# Reading a nanobody interface on an antibiotic biosynthesis monooxygenase

The target, an antibiotic biosynthesis monooxygenase from Actinomycetes: MIVRLWRAAVLTGQELEYDAFARDVSQPMFEQQEGFRGVMFSRSGERCLVITLWADQASLETLAASPRYHETVKRISALIQPETTTEVYEVQGGNLTGTSRTG

The starting nanobody: EVQLVESGGGLVQPGGSLTLSCAASGFTFSSSPMAWYRQAPGKKRELVAYIFDDSTTNYMDSVKGRFTISRDNAKNSVYLQMNSLRAEDTAVYYCAKVNPVYFSAYGEYIDYWGQGTLVTVSS

Co-folded model of the target and the binder:
Amino acid sequence: MIVRLWRAAVLTGQELEYDAFARDVSQPMFEQQEGFRGVMFSRSGERCLVITLWADQASLETLAASPRYHETVKRISALIQPETTTEVYEVQGGNLTGTSRTG
Amino acid sequence: EVQLVESGGGLVQPGGSLTLSCAASGFTFSSSPMAWYRQAPGKKRELVAYIFDDSTTNYMDSVKGRFTISRDNAKNSVYLQMNSLRAEDTAVYYCAKVNPVYFSAYGEYIDYWGQGTLVTVSS
């Protein structure tokens, strides 16, 4: 399993539009990708951290070739500073726990 | 083999202009996003501008309005038009093939770098 960390700074005054974009555009785009395993959108003020989980390296390469991903990247670029960073790691272990009650 | 050959650098006065070129080979250029990075003496390599396969562009704030990135898919080439040059633009300039999933402002996941082309802005 692969974890990808994406970091950016939201343009001042664009935080609500960025949050809506993450919810309404980015998340559905990731959820339709082969090998997608999870996403967390997080911010500390204007600083963004998006964590995505993928089945394997091939899933990331498929994402990299996806027209929907390319379009999403182009659109988000209007809401953020251009100095984004990416880190990619192979998951060595651990788990995520959550609470789920009757739905 | 990926090959990227930068050219067009030189010595210019402040306010001057240069056009940088990058000839690419060894990959499917027309489907690859491309970028220019630069490295000033004693500093980390940093993003200048990038361009998608459909010519959609993005620029660092420090160069917006002064620099223009462009591409010619028929010639497998990317260009950087630099206008209103300033002393802080002095650097070695590199073009790069970009994978959007691994994109970073410092180019940490870029696995091939050419020799670059030196731009010196000095009075």

The site on the target combines a helical face, running from Gln57 to Ala78, with a loop from Gln81 to Thr84 and a strand from Thr85 to Val88. Arg4 contributes from another strand. The binder approaches mainly through its CDR2 and CDR3 loops. Numbering is sequential along each chain and follows no antibody scheme.

Every structure and outcome here is computed, and none rests on a binding measurement. Each trial swaps binder residues in the reference, the best design so far, which begins as the starting nanobody.

## 1. F52G and S104V

Phe52 in CDR2 rests on target Val73 and Lys74, while Ser104 in CDR3 hydrogen-bonds to the backbone of target Thr86. What happens with glycine and valine?

Prediction: The modelled interaction gets much weaker, and no reliable pose emerges. Glycine removes a packing ring and valine removes a hydroxyl, so either could be responsible.

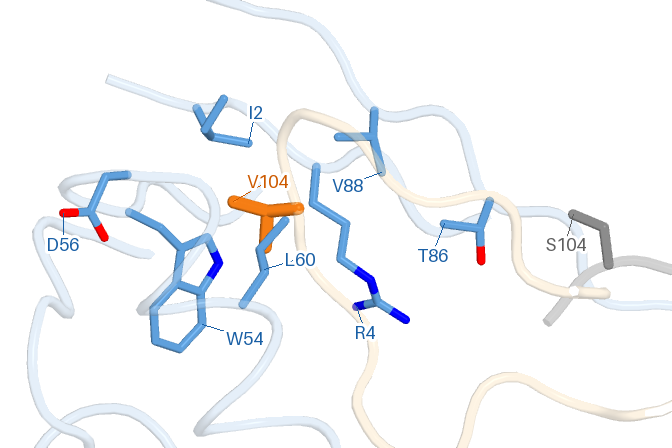
S104V overlaid on the earlier pose near target Arg4, Thr86 and Val88, with the old side chain gray, the new one orange and target residues blue. The close-ups each come from a single predicted structure, whose polar contacts are dashed; the text follows the consensus of the predictions, so the two can differ.

## 2. D53I and A105R

Binder Asp53 grazes target Lys74. Binder Ala105 sits against target Glu83 and pairs backbone to backbone with Thr84. How do isoleucine and arginine fare?

Prediction: The pair is predicted to be severely damaging, leaving the binder's placement uncertain. Arginine might seem suited to a glutamate, but its bulk, or the lost charge near Lys74, may outweigh any attraction.

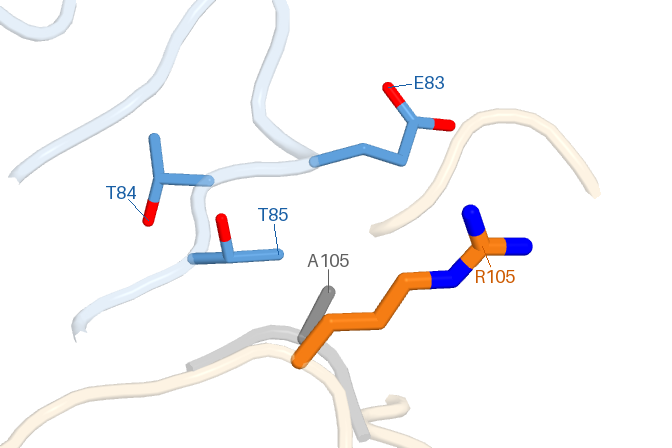
A105R beside target Glu83, Thr84 and Thr85.

## 3. A105Y

What if the same Ala105, lying against target Glu83 and bonded to Thr84, becomes tyrosine with no other swap?

Prediction: The modelled interaction gets stronger, and this variant becomes the reference. Tyr105 keeps both contacts, and neighbouring Ser104 now also leans on target Thr85. The ring may help seat this stretch of CDR3 along the strand.

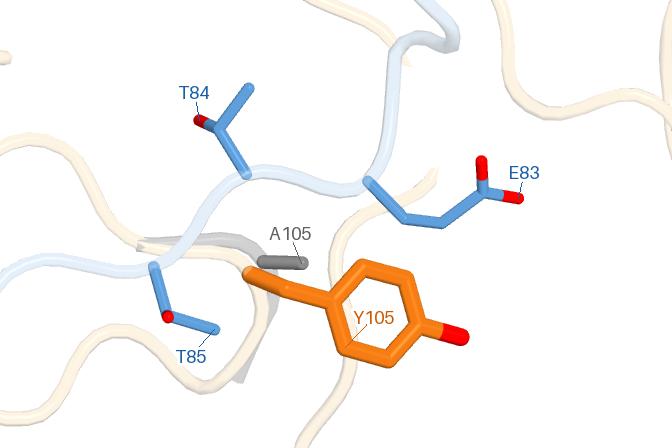
A105Y beside target Glu83, Thr84 and Thr85.

## 4. Y50R, D54Y and V101W

In the binder, Tyr50 brushes target Ser77 and Asp54 forms a salt bridge with target Lys74. Val101 nestles among target Leu60, Leu63, Ala64 and Tyr69, its backbone bonded to Arg4. What follows from replacing all three?

Prediction: The swaps are predicted to be highly damaging, and the complex has no dependable arrangement. Tryptophan may overfill valine's hydrophobic niche, and tyrosine cannot keep the salt bridge, but the effects cannot be separated.

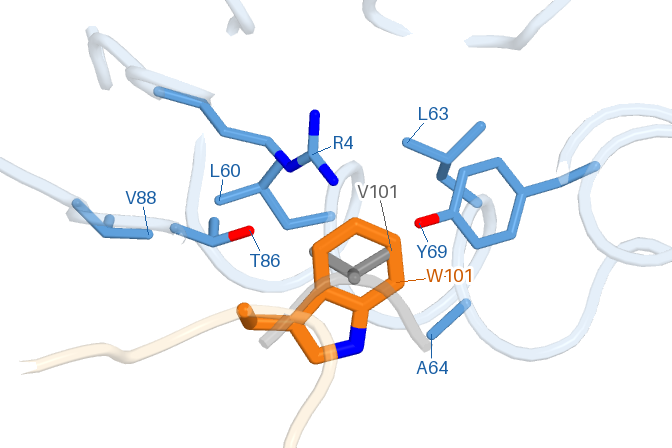
V101W among target Leu60, Leu63, Ala64 and Tyr69.

## 5. P33L, S55D and T57A

Pro33 in CDR1 and Ser55 and Thr57 in CDR2 make no lasting contact with the target. Does swapping them matter?

Prediction: Together they are predicted to be advantageous, and all three enter the reference. The new residues make no lasting contact either, so the contacts do not explain the gain.

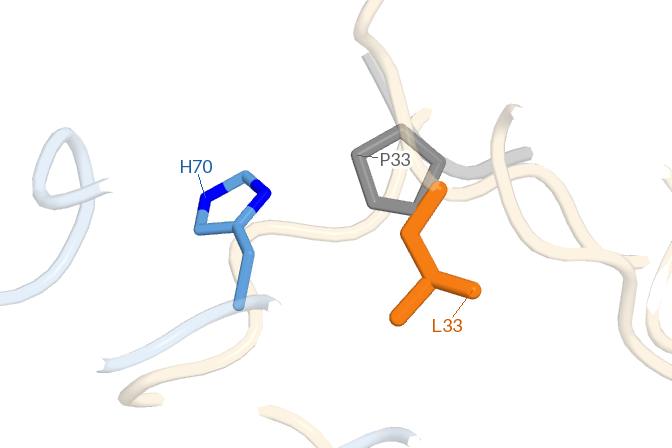
P33L with target His70.

## 6. S31N

Ser31 in CDR1 only skims target His70. What does the longer asparagine do?

Prediction: The swap is predicted to be tolerated, with essentially no change, and the reference keeps serine. Asn31 skims His70 just as lightly, suggesting a peripheral position.

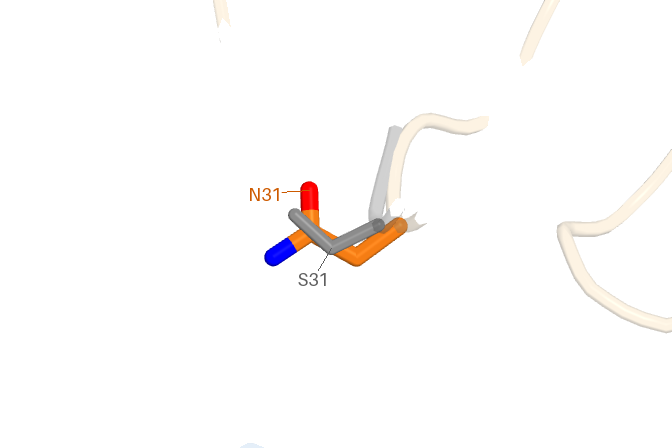
S31N, with no target residue near enough to draw.

## 7. F103H

Phe103 in CDR3 hydrogen-bonds through its backbone to target Thr86. How does histidine compare?

Prediction: A much weaker modelled interaction results. His103 keeps that bond, but binder Ser104 loses its own to the Thr86 backbone. The phenyl ring may support a loop shape that the smaller, more polar ring cannot.

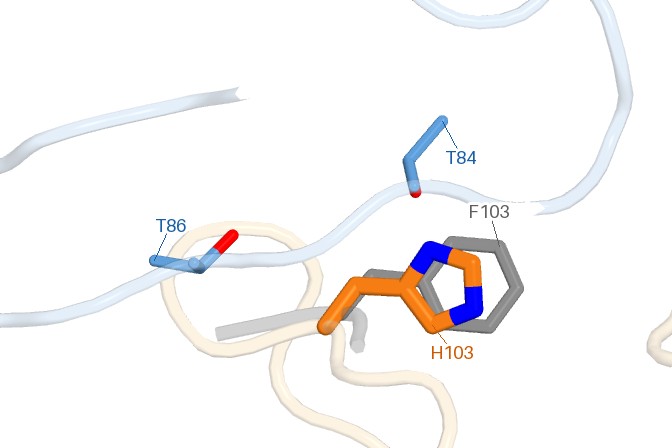
F103H near target Thr84 and Thr86.

## 8. Y102T and Y109H

Both of these CDR3 tyrosines lie against target Val88. Tyr102 also hydrogen-bonds to target Gln57 and Glu61, while Tyr109 contacts target Glu87 and bonds to the Val88 backbone. What do threonine and histidine bring?

Prediction: The modelled interaction gets far weaker. Thr102 only grazes target Thr86 and Val88, His109 bonds to the Thr86 backbone instead, and binder Ser104 loses its bond there. The shorter side chains probably cannot span the same surface.

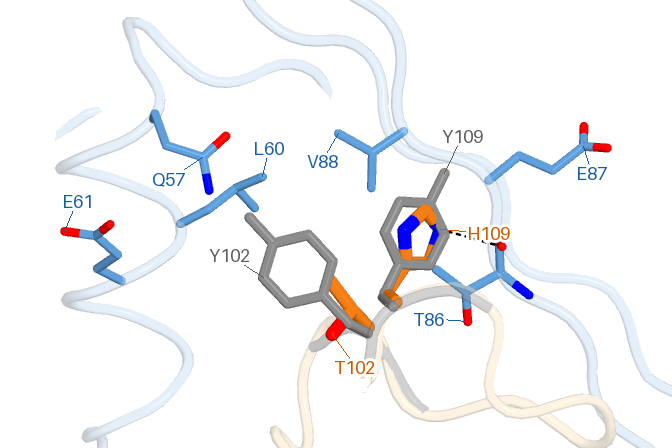
Y102T and Y109H with target Gln57, Glu61, Thr86, Glu87 and Val88.

## 9. F52T and S104R

Binder Phe52 now covers target Val73, Lys74 and Ser77, and binder Ser104 engages target Thr85 and Thr86. How does the site respond to threonine and arginine?

Prediction: This pairing is predicted to be very damaging, with no trustworthy pose. Threonine offers less packing surface, and arginine may be too long for serine's place by the strand.

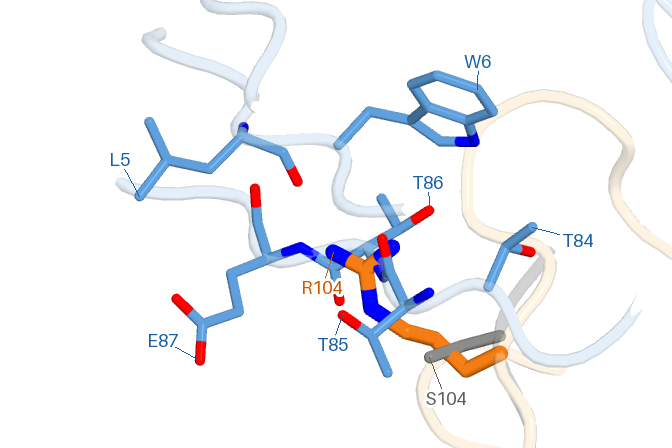
S104R overlaid on the earlier pose near target Trp6, Thr85 and Thr86.

## 10. D53E and Y109T

Binder Asp53 just reaches target Lys74, while binder Tyr109 holds target Glu87 and Val88. What comes of lengthening one and shortening the other?

Prediction: The modelled interaction weakens sharply. Glu53 gains a hydrogen bond to target His70, but Thr109 merely brushes target Thr86. Binder Asp54, Met60 and Ser104 also lose packing against target Lys74, Glu83 and Thr85, respectively. One new bond apparently cannot offset such widespread loosening.

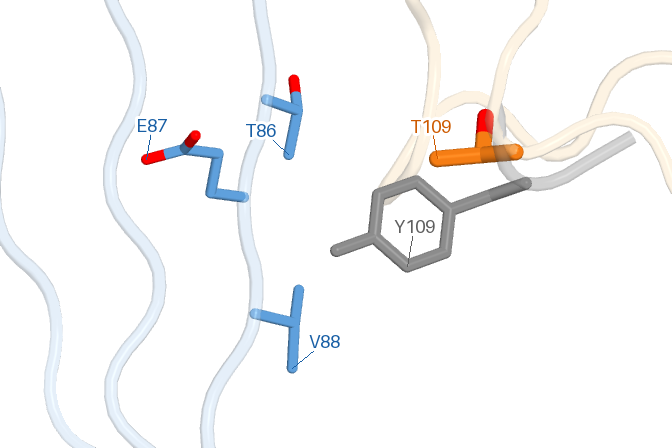
Y109T beside target Thr86, Glu87 and Val88.

## 11. D54W, N58W and Y109M

In the binder, Asp54 pairs with target Lys74, Asn58 lightly touches target Ser77, and Tyr109 bonds to the backbone of target Val88. What if all three become more hydrophobic?

Prediction: The combination is predicted to be severely damaging, and the binder finds no convincing position. Losing the salt bridge, losing the tyrosine hydroxyl and adding two bulky rings are all plausible causes.

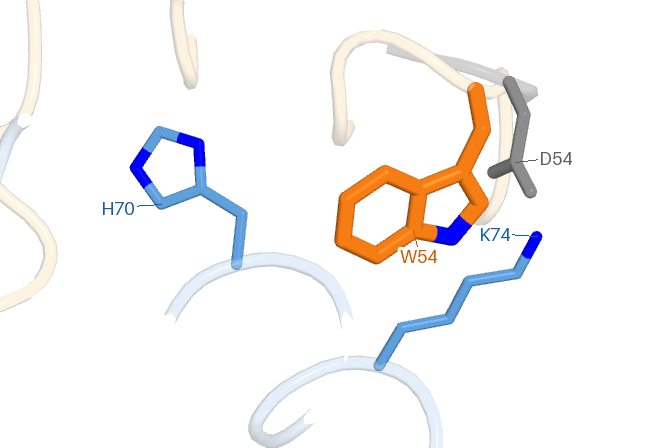
D54W near target His70 and Lys74.

## 12. Y50L

Tyr50 in CDR2 makes only glancing contact with target Ser77 and Pro82. What is the effect of leucine?

Prediction: The modelled interaction gets much weaker. Leu50 has no persistent target contact, yet so small a loss hardly explains the result. Tyrosine may brace the binder's own surface.

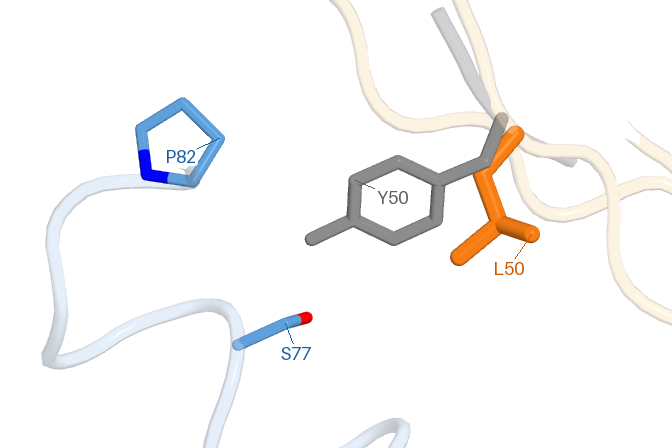
Y50L near target Ser77 and Pro82.

## 13. Y50N, F52M and Y105L

Binder Tyr50 borders target Ser77 and Pro82, Phe52 covers the target helix around Lys74, and Tyr105 meets target Glu83 and Thr84. What happens without these three rings?

Prediction: Their replacement is predicted to be highly damaging, and no pose is credible. The result fits the sensitivity of position 50 in trial 12, though the other swaps may contribute.

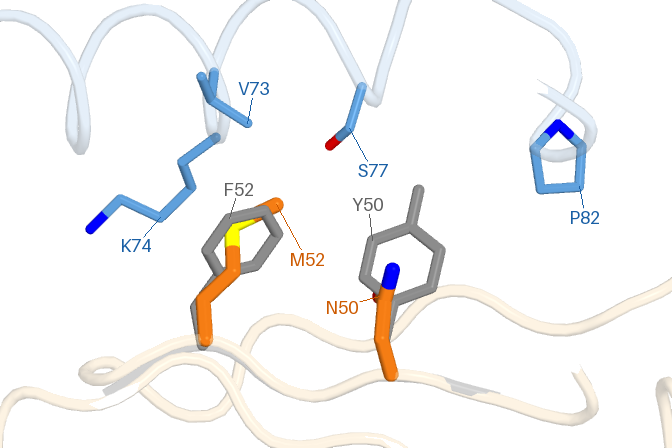
F52M and Y50N overlaid on the earlier pose with target Val73, Lys74, Ser77 and Pro82.

## 14. Y102H

Binder Tyr102 links target Gln57 and Glu61, through hydrogen bonds, with Val88, through packing. Can histidine stand in?

Prediction: The modelled interaction becomes far weaker. His102 stays against Val88 but makes neither bond, and binder Ser104 loses its hold on target Thr85 and Thr86. As with threonine in trial 8, the likely shortfall is reach.

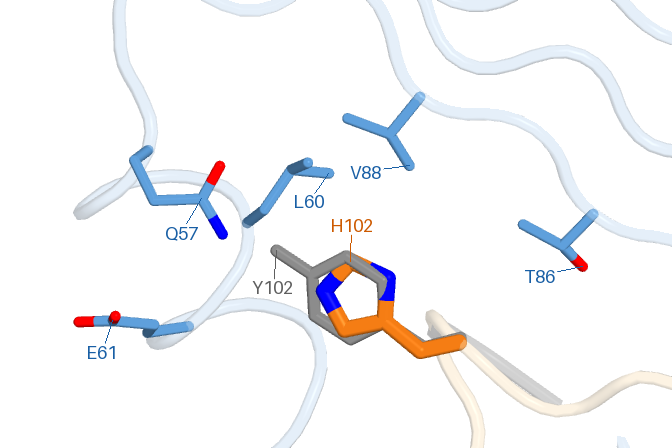
Y102H with target Gln57, Glu61 and Val88.

## 15. V101W, Y102Q and Y105S

In CDR3, Val101 fills the niche by target Tyr69, Tyr102 bonds to target Gln57 and Glu61, and Tyr105 rests on target Glu83. What if the first grows while the others lose their rings?

Prediction: The trio is predicted to be very damaging, with the binding geometry unresolved. Both variants carrying Trp101 behave this way, which suggests crowding, but neither tests it alone.

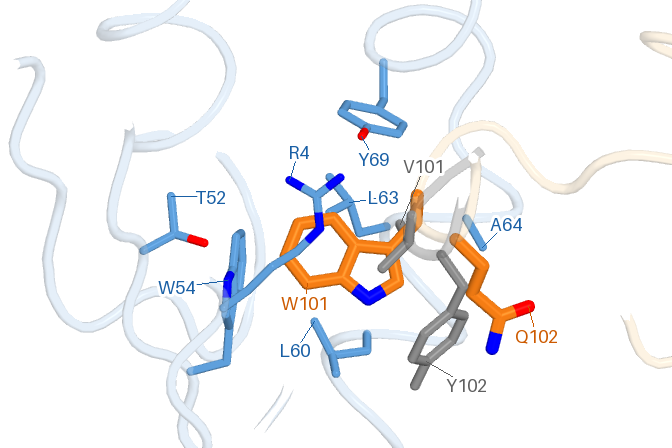
V101W and Y102Q among target Arg4, Leu60, Leu63, Ala64 and Tyr69.

## 16. D55S and N58R

In CDR2, Asp55 has no lasting target contact and Asn58 grazes target Ser77. What do a restored serine and an arginine do?

Prediction: The modelled interaction gets stronger, and both swaps join the reference. Arg58 hydrogen-bonds to the side chain and backbone of target Ser77 and lies along Ser77 and Ala78, while Ser55 makes no steady contact. Arginine's reach is a plausible explanation, although neither swap is tested alone.

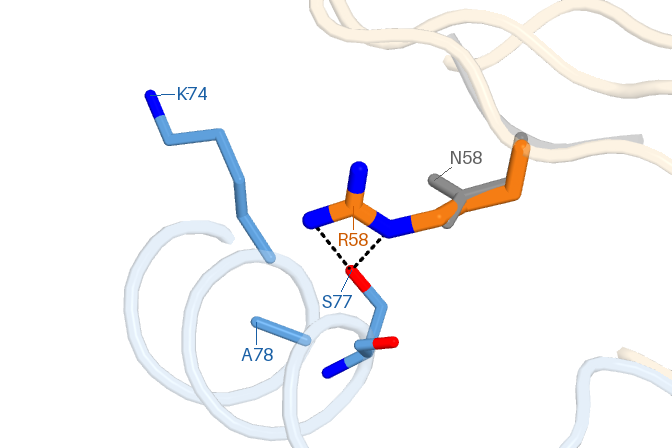
N58R with target Lys74, Ser77 and Ala78.

## What this target wants from a binder

The best design overall is the variant from trial 16: EVQLVESGGGLVQPGGSLTLSCAASGFTFSSSLMAWYRQAPGKKRELVAYIFDDSTARYMDSVKGRFTISRDNAKNSVYLQMNSLRAEDTAVYYCAKVNPVYFSYYGEYIDYWGQGTLVTVSS

It differs from the start by P33L, T57A, N58R and A105Y. Its modelled interaction is far stronger, and its interface is predicted with confidence.

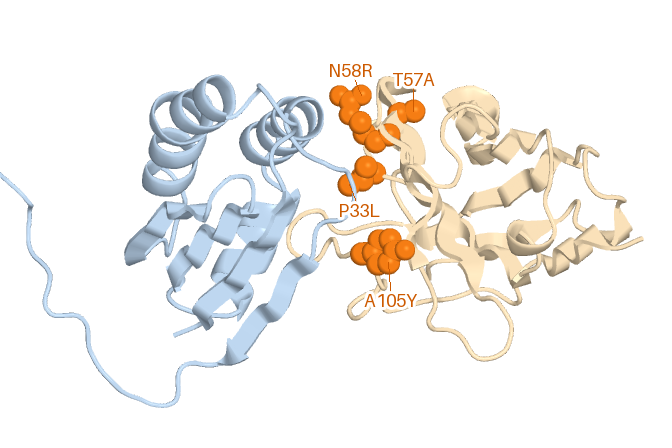
The final complex, with the target pale blue, the binder pale orange and side chains that differ from the start as orange spheres.

Along the target's strand and adjoining loop, the predictions favor a CDR3 rich in hydrogen bonds involving backbone atoms. That means phenylalanine at 103, a small hydroxyl side chain at 104, and tyrosines at 102, 105 and 109, with Tyr102 reaching across to target Gln57. Compact Pro100 and Val101 fit the helical surface around target Tyr69, and framework Met60 covers target Pro82 and Glu83.

In CDR2, they favor aromatic rings at 50 and 52, an acid at 54 facing target Lys74, and a long hydrogen-bond donor at 58 facing target Ser77. The preferences at binder positions 52, 54, 58, 101, 104 and 109 are less certain because they come from combined swaps.

The predictions argue most directly against histidine at 102 or 103 and leucine at 50, and more tentatively against bulk at 54, 101 or 104. They also favor caution with any aromatic ring that seems idle, since a side chain with little target contact can still matter greatly.